Nanobody design against a RelE/StbE family toxin

The target is a bacterial mRNA interferase of the RelE/StbE family, the toxin of a type II toxin-antitoxin system. The site combines strand residues near its N-terminus with a neighbouring helical surface.

Target sequence: MDKPCEVYASKRFERQLNKLPRYIQSSIQAWVASVEEEGVRKVRLLKGYHDEPLRGKRRGERSVRLSRAYRLFYTEDEHESFLIIRILEVNKHDY

Starting nanobody (VHH): DVQLQASGGGSVQAGGSLRLSCVASQNISSFNSLGWYRQVPGSQRERVALIWVILPIYAGSVEGRFTISRDNAKNSIYLQMNNLKPEDSAVYYCRASNGRDYWGQGTQVTVSS

Computed backbone of the complex, before any changes:
């Protein structure tokens, strides 16, 4: 049986969220809803999100593509009954 | 310890409206997720609507018909349910989460055709 996923926001991400463009907020809404409903492992299989592990200084984190310009960064932590998904930040990509 | 008190359920004909309320015993601004779930006997409890941080998230079956809102000054969250359908009949539970889950006692919504 798949463990349920709960998505939490870091304080840094909370401060960012209200300032993000509406279409990025909508992408985040969709991603959070999908992760909590289907599980992060299933959502990770969706090619459009381009969910990848990070390396170097950000080892242990993963990134999700919200748009060409925006990426969401999160960690996954396994507890007895749940997977805890913590969104760390959203960054605008320099292109 | 957080207590949640749900109210506002009742009986209504299809097409009608109801407004659910949930009052928390503590400040609700600290919760990551605040919202409503519903359950029909014999089924799993399903998410209906929630405010995740500042973003409302709706189940597809209720989008466009239900509106979730909050009033931090009253430590309350609300669910305005419009254009109700018989399949919306269920016990509705409010939930608050900040790493721990807190559940209200249910309030029955019954929609007759």
């Amino acid at each position: 049986m798949d463990k349920p996923c709960e998505v939490y926001a870091s304080k840094r991400f909370e401060r960012q969220l209200n300032k993000l463009p509406r279409y990025i907020q909508s992408s985040i809404q969709a991603w959070v809803a999908s992760v909590e409903e289907e599980g992060v492992r299933k959502v990770r299989l969706l090619k459009g999100y381009h969910d990848e592990p990070l390396r170097g200084k950000r080892r242990g984190e993963r990134s999700v593509r919200l748009s060409r310009a925006y990426r969401l960064f999160y960690t996954e932590d396994e507890h007895e009954s749940f997977l805890i998904i913590r969104i760390l930040e959203v960054n605008k990509h320099d292109y | 310890d957080v207590q949640l008190q749900a109210s506002g359920g009742g009986s209504v004909q299809a097409g009608g409206s109801l407004r659910l309320s949930c009052v928390a015993s503590q400040n609700i601004s600290s919760f990551n997720s605040l919202g409503w779930y519903r359950q029909v006997p014999g089924s799993q409890r399903e998410r209906v609507a929630l405010i995740w941080v500042i973003l409302p998230i709706y189940a597809g079956s209720v989008e466009g018909r239900f509106t979730i809102s909050r009033d931090n000054a009253k430590n309350s969250i609300y669910l305005q349910m419009n254009n109700l359908k018989p399949e919306d009949s269920a016990v509705y539970y409010c939930r608050a989460s900040n790493g721990r889950d807190y559940w209200g006692q249910g309030t029955q919504v019954t929609v007759s055709s």

Residues are numbered sequentially along each chain, without an antibody numbering scheme. All structures and outcomes here are computational predictions, judged at the interface, and none is measured.

The target's strands contribute E6, V7, Y8, A9, F82 and I87, and its helices contribute F13, E14, L17, N18, Q25, I28, Q29, V32, A33, E36 and E37. In the starting model, the nanobody's CDR2 covers the helices, with its W52 reaching across to the strands. CDR1 and CDR3 meet the target's E6 to A9 stretch, and framework R47 pairs with target E36 and E37. Every edit is in the nanobody, and each variant is compared with the parent sequence, the best design up to that point.

V53A/S97T, in CDR2 and CDR3, is predicted to impair binding. Valine 53 rests against target L17, whereas the shorter alanine only grazes A9, E14 and L17. Serine 97 hydrogen-bonds to target Y8, and threonine loses that bond. Either loss could be responsible, and neither edit is kept.

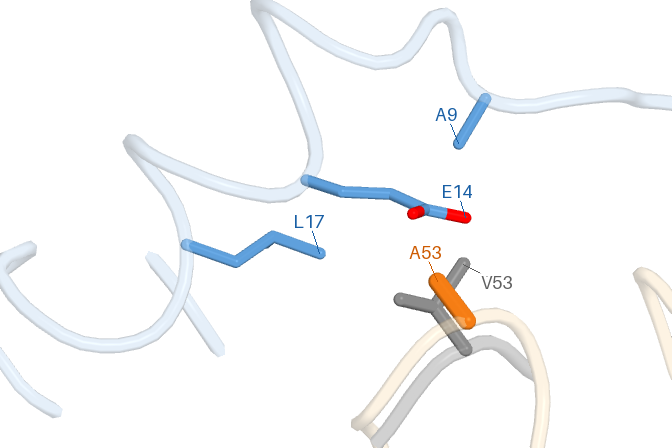
V53A beside target A9, E14 and L17, with the old side chain gray, the new one orange and target residues blue. These views use one predicted model apiece and draw its polar contacts as dashes; the text follows the consensus of the predictions, so the two can differ.

With L50I in CDR2, predicted affinity increases. Leucine and isoleucine both make only marginal contact with target E36, and the nanobody's L55 loses its contact with target I28, so the contacts do not explain the gain. L50I enters the parent sequence.

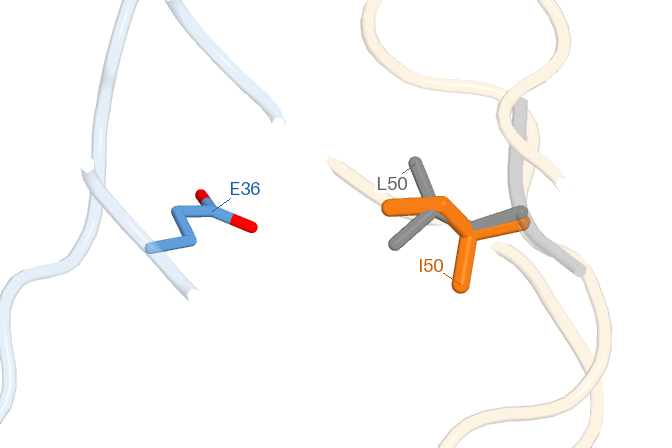
L50I near target E36.

I50H leaves predicted affinity about the same. Histidine lies against target E36 and hydrogen-bonds to it. Elsewhere, the nanobody's R47 gains a salt bridge to target E6 and its V53 reaches target E14, but its N32 loses its hold on target V7, Y8 and A9. The gains and losses may cancel, and isoleucine stays.

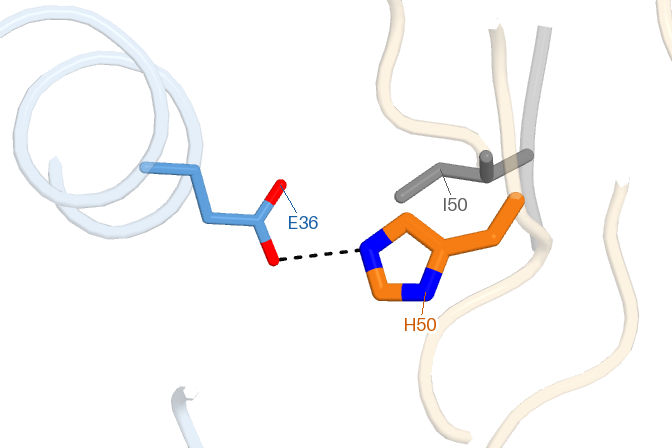
I50H near target E36.

The CDR3 pair S97G/D101S is predicted to improve binding. Aspartate 101 puts a negative charge close to target E6, and neutral serine removes it, only brushing E6 and Y8. Position 97 makes little contact in this parent or in the variant. The nanobody's N32 trades its bond to the target V7 backbone for one to E14 and leans on A9, while its V53 also meets target E14. Relief of charge repulsion is a plausible cause, although the edits are not tested separately. Both are carried forward.

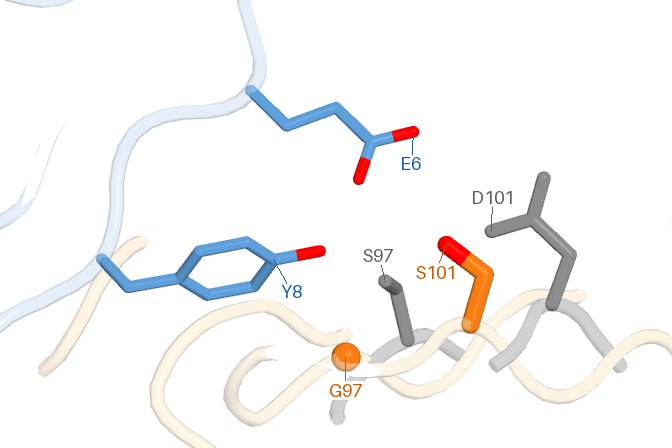
D101S and S97G with target E6 and Y8.

Predicted affinity decreases sharply with L55P in CDR2. Leucine lies against L17, Q25 and Q29 on the target's helices, and with proline the complex can no longer be modelled reliably. Proline lacks leucine's reach and restricts the backbone, either of which could unsettle this loop. The parent sequence is unchanged.

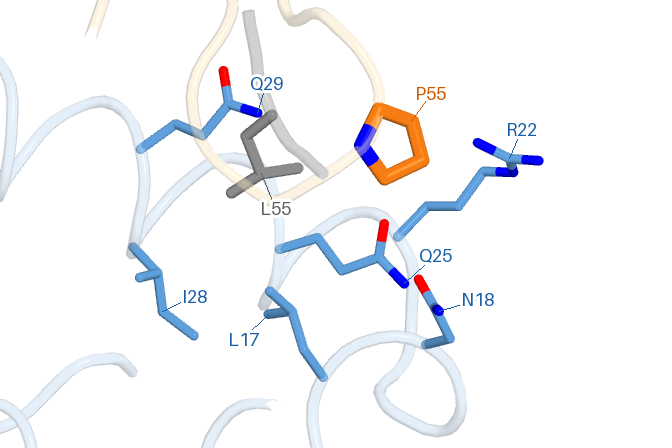
L55P with target L17, N18, R22, Q25, I28 and Q29.

G97W in CDR3 is predicted to improve binding. Glycine scarcely reaches target Y8, while tryptophan spreads over E6, V7 and Y8, suggesting that this strand has room for a broad ring. The nanobody's N32 regains its bond to the target V7 backbone, giving up its packing against A9 and its bond to E14. Framework R47 exchanges its salt bridge to target E37 for a hydrogen bond to the A33 backbone. Tryptophan joins the parent sequence.

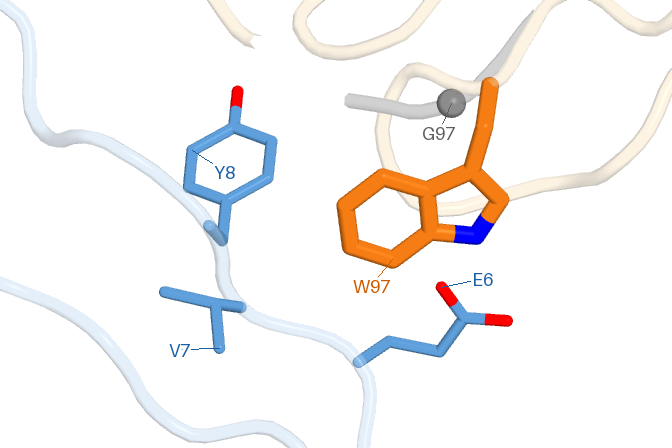
G97W with target E6, V7 and Y8.

The CDR2 pair W52N/L55A causes a large decrease in predicted affinity. Tryptophan 52 hydrogen-bonds to the target V7 backbone and nestles among V7, A9, F13, I28, V32 and I87, and leucine 55 covers the adjoining helical surface. With both replaced by smaller residues, no dependable binding arrangement emerges. Lost hydrophobic burial is a likely reason, but the share of each edit is unknown. Both are discarded.

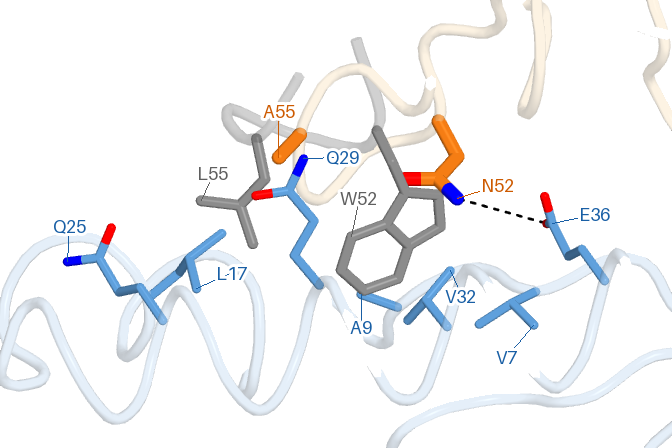
W52N and L55A with target V7, A9, L17, Q25, Q29, V32 and E36.

L55Q is predicted to impair binding severely. The nanobody's placement becomes uncertain, so no new contacts can be read. Glutamine is similar to leucine in size but ends in a polar amide. Together with the proline result, this suggests that the patch formed by target L17, Q25 and Q29 needs both reach and nonpolar character. Leucine stays.

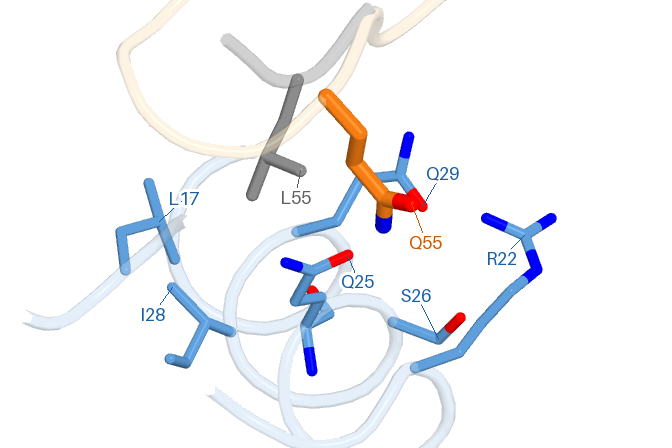
L55Q laid onto the earlier design's pose, with target L17, R22, Q25, S26, I28 and Q29.

For N32D in CDR1, predicted affinity decreases steeply. Asparagine hydrogen-bonds to the backbone of target V7 and A9 and sits against Y8, whereas the aspartate variant yields no trustworthy model of the complex. Aspartate has nearly the same shape, but it cannot donate a side-chain hydrogen bond and it brings negative charge to a site containing target E6 and E14. Either difference could matter, and asparagine is retained.

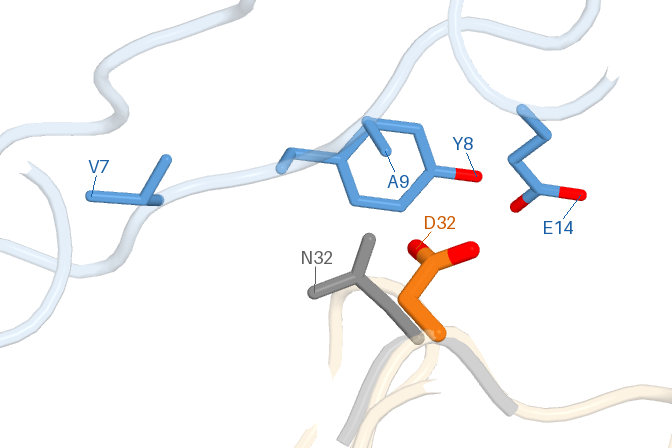
N32D laid onto the earlier design's pose, with target V7, Y8, A9 and E14.

P56R/G99E, in CDR2 and CDR3, is predicted to impair binding greatly. Position 56 keeps its backbone hydrogen bond to target Q29. Glycine 99 only skims target Y8 and F82, and glutamate makes fuller contact with Y8, while the nanobody's R47 loses its bond to the target A33 backbone. These small shifts do not account for so large a drop. Replacing a proline and a glycine may disturb the loop shapes, and the pair is not kept.

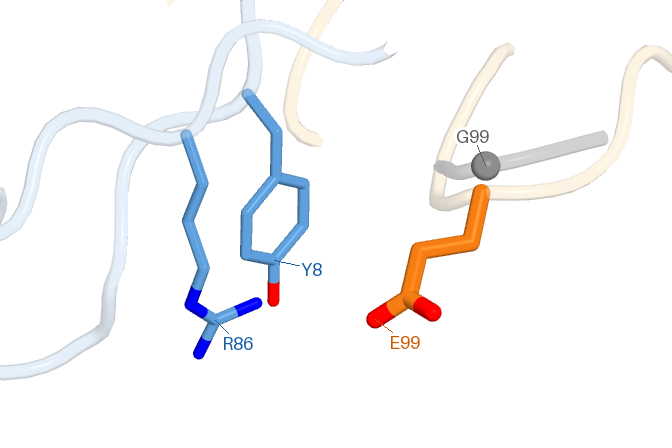
G99E with target Y8 and R86.

I50M makes no appreciable difference to predicted binding. Methionine lightly touches target V32 as well as E36, and the nanobody's R47 loses its bond to the target A33 backbone. As with histidine, extra reach from this CDR2 position brings no net benefit, so isoleucine remains.

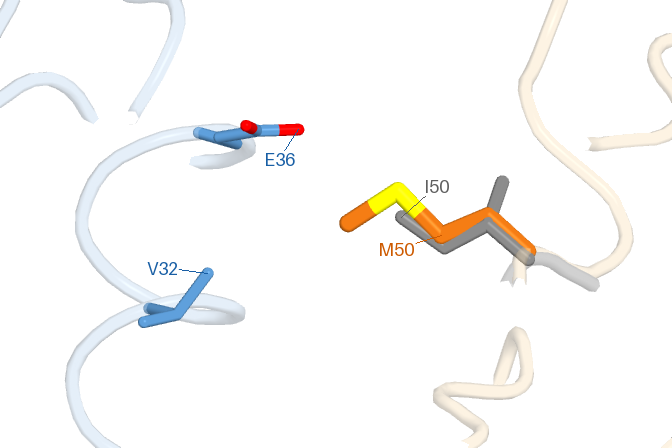
I50M near target V32 and E36.

Predicted affinity decreases greatly with W97R/N98F in CDR3. Arginine 97 lies against target E6, forms salt bridges with E6 and E36, and hydrogen-bonds to the V7 backbone, but it lacks tryptophan's packing against V7 and Y8. Position 98 stays at the fringe of target Y8, and the nanobody's I57 gains contact with target Q29. The new polar contacts may be a poor exchange for the ring's coverage, though N98F could also contribute. Neither edit is adopted.

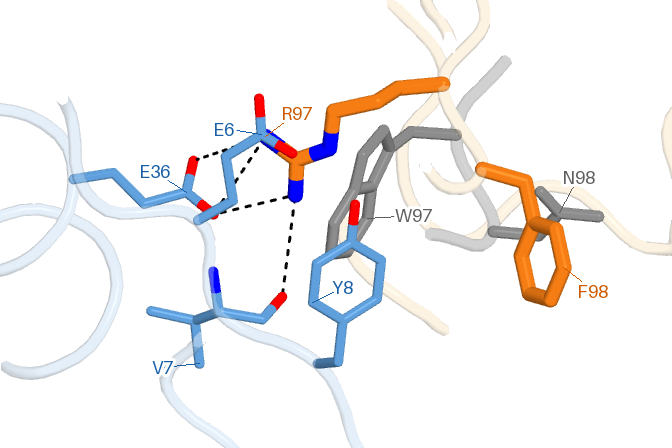
W97R and N98F with target E6, V7, Y8 and E36.

W97H is predicted to impair binding by a wide margin. Histidine hydrogen-bonds to target E6 and Y8 and still rests on Y8, but its smaller ring no longer covers E6 and V7. The nanobody's W52 also loses contact with target I28. This single edit supports the inference that broad packing matters more than added polar bonds at position 97. Tryptophan stays.

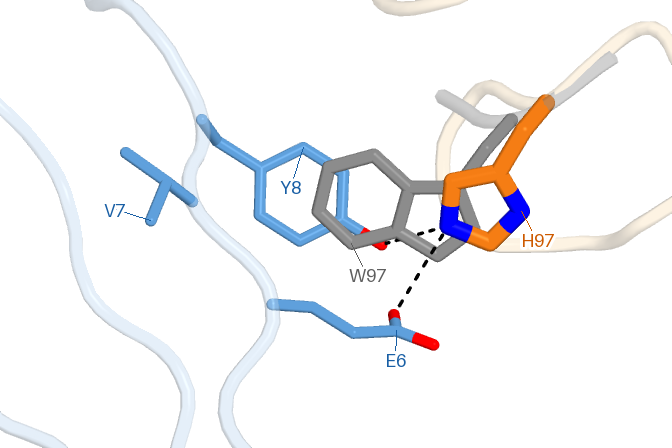
W97H with target E6, V7 and Y8.

I57L/R95Y, in CDR2 and CDR3, brings a steep decrease in predicted affinity. In the parent sequence, isoleucine 57 sits against target V32 and A33, and arginine 95 forms a salt bridge with target E6. The variant changes the branching of one side chain and removes the charge of the other, and it cannot be placed on the target with confidence. The pair is set aside.

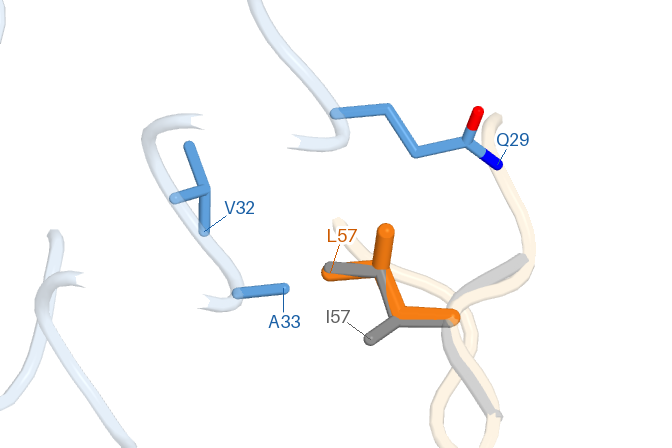
I57L laid onto the earlier design's pose, with target Q29, V32 and A33.

R95Y alone is predicted to impair binding strongly. Tyrosine makes only glancing contact with target E6, and the salt bridge is gone. The nanobody's W97 also loses contact with target V7, and its R47 loses the bond to the target A33 backbone. The charge pair therefore appears important. Since this edit is damaging by itself, the preceding variant says little about I57L. Arginine is retained.

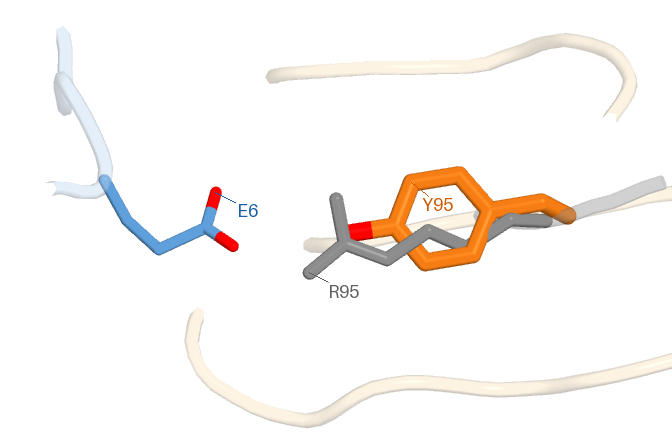
R95Y beside target E6.

With I50V/N98S, in CDR2 and CDR3, predicted affinity decreases. Valine loses isoleucine's faint contact with target E36 and finds no consistent partner, while serine, like asparagine, only brushes target Y8. The contacts offer little explanation, and neither edit can be singled out. The parent sequence stands.

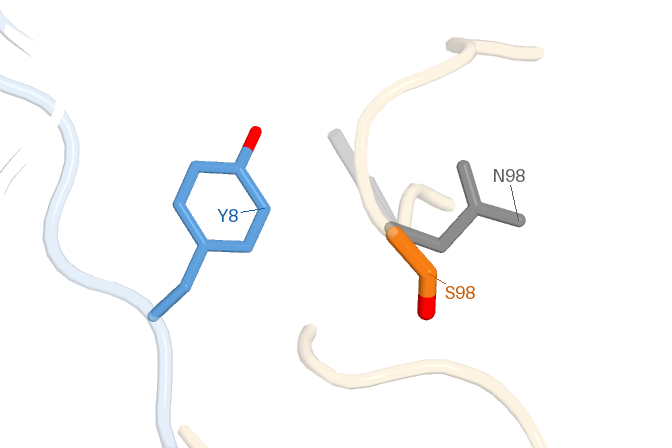
N98S near target Y8.

The best design overall is the one reached with G97W. It differs from the start by L50I/S97W/D101S, has much higher predicted affinity, and its interface is modelled with confidence.

Final sequence: DVQLQASGGGSVQAGGSLRLSCVASQNISSFNSLGWYRQVPGSQRERVAIIWVILPIYAGSVEGRFTISRDNAKNSIYLQMNNLKPEDSAVYYCRAWNGRSYWGQGTQVTVSS

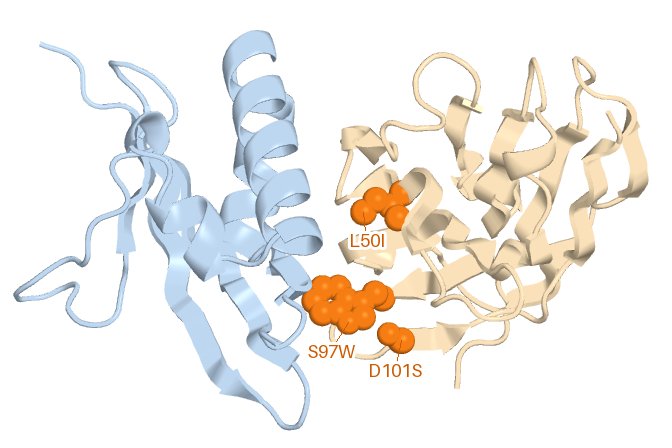
The final complex, with the target pale blue, the nanobody pale orange and the side chains that differ from the start as orange spheres.

The predictions favor a binder that covers the target's hydrophobic surface and holds its E6 to A9 strand. In CDR2, W52 fills the patch around target V7, F13, V32 and I87, and L55 supplies a sizeable nonpolar side chain against target L17, Q25 and Q29. Nanobody V53, I54, P56 and I57 complete the helical contact, though none is tested alone. Along the strand, the predictions favor a neutral amide at nanobody position 32 for backbone hydrogen bonds, arginine at 95 to pair with target E6, and tryptophan at 97 to cover target E6, V7 and Y8. Framework R47 pairs with target E36 in the final model. Nanobody position 50 is more tolerant, with isoleucine, histidine and methionine about equal and isoleucine ahead of leucine.

The changes to avoid are negative charge at nanobody position 32 and probably 101, proline or a polar side chain such as glutamine at 55, loss of the positive charge at 95, and trading the large ring at 97 for polar contacts. Additional hydrogen bonds or salt bridges do not by themselves raise predicted affinity at this site.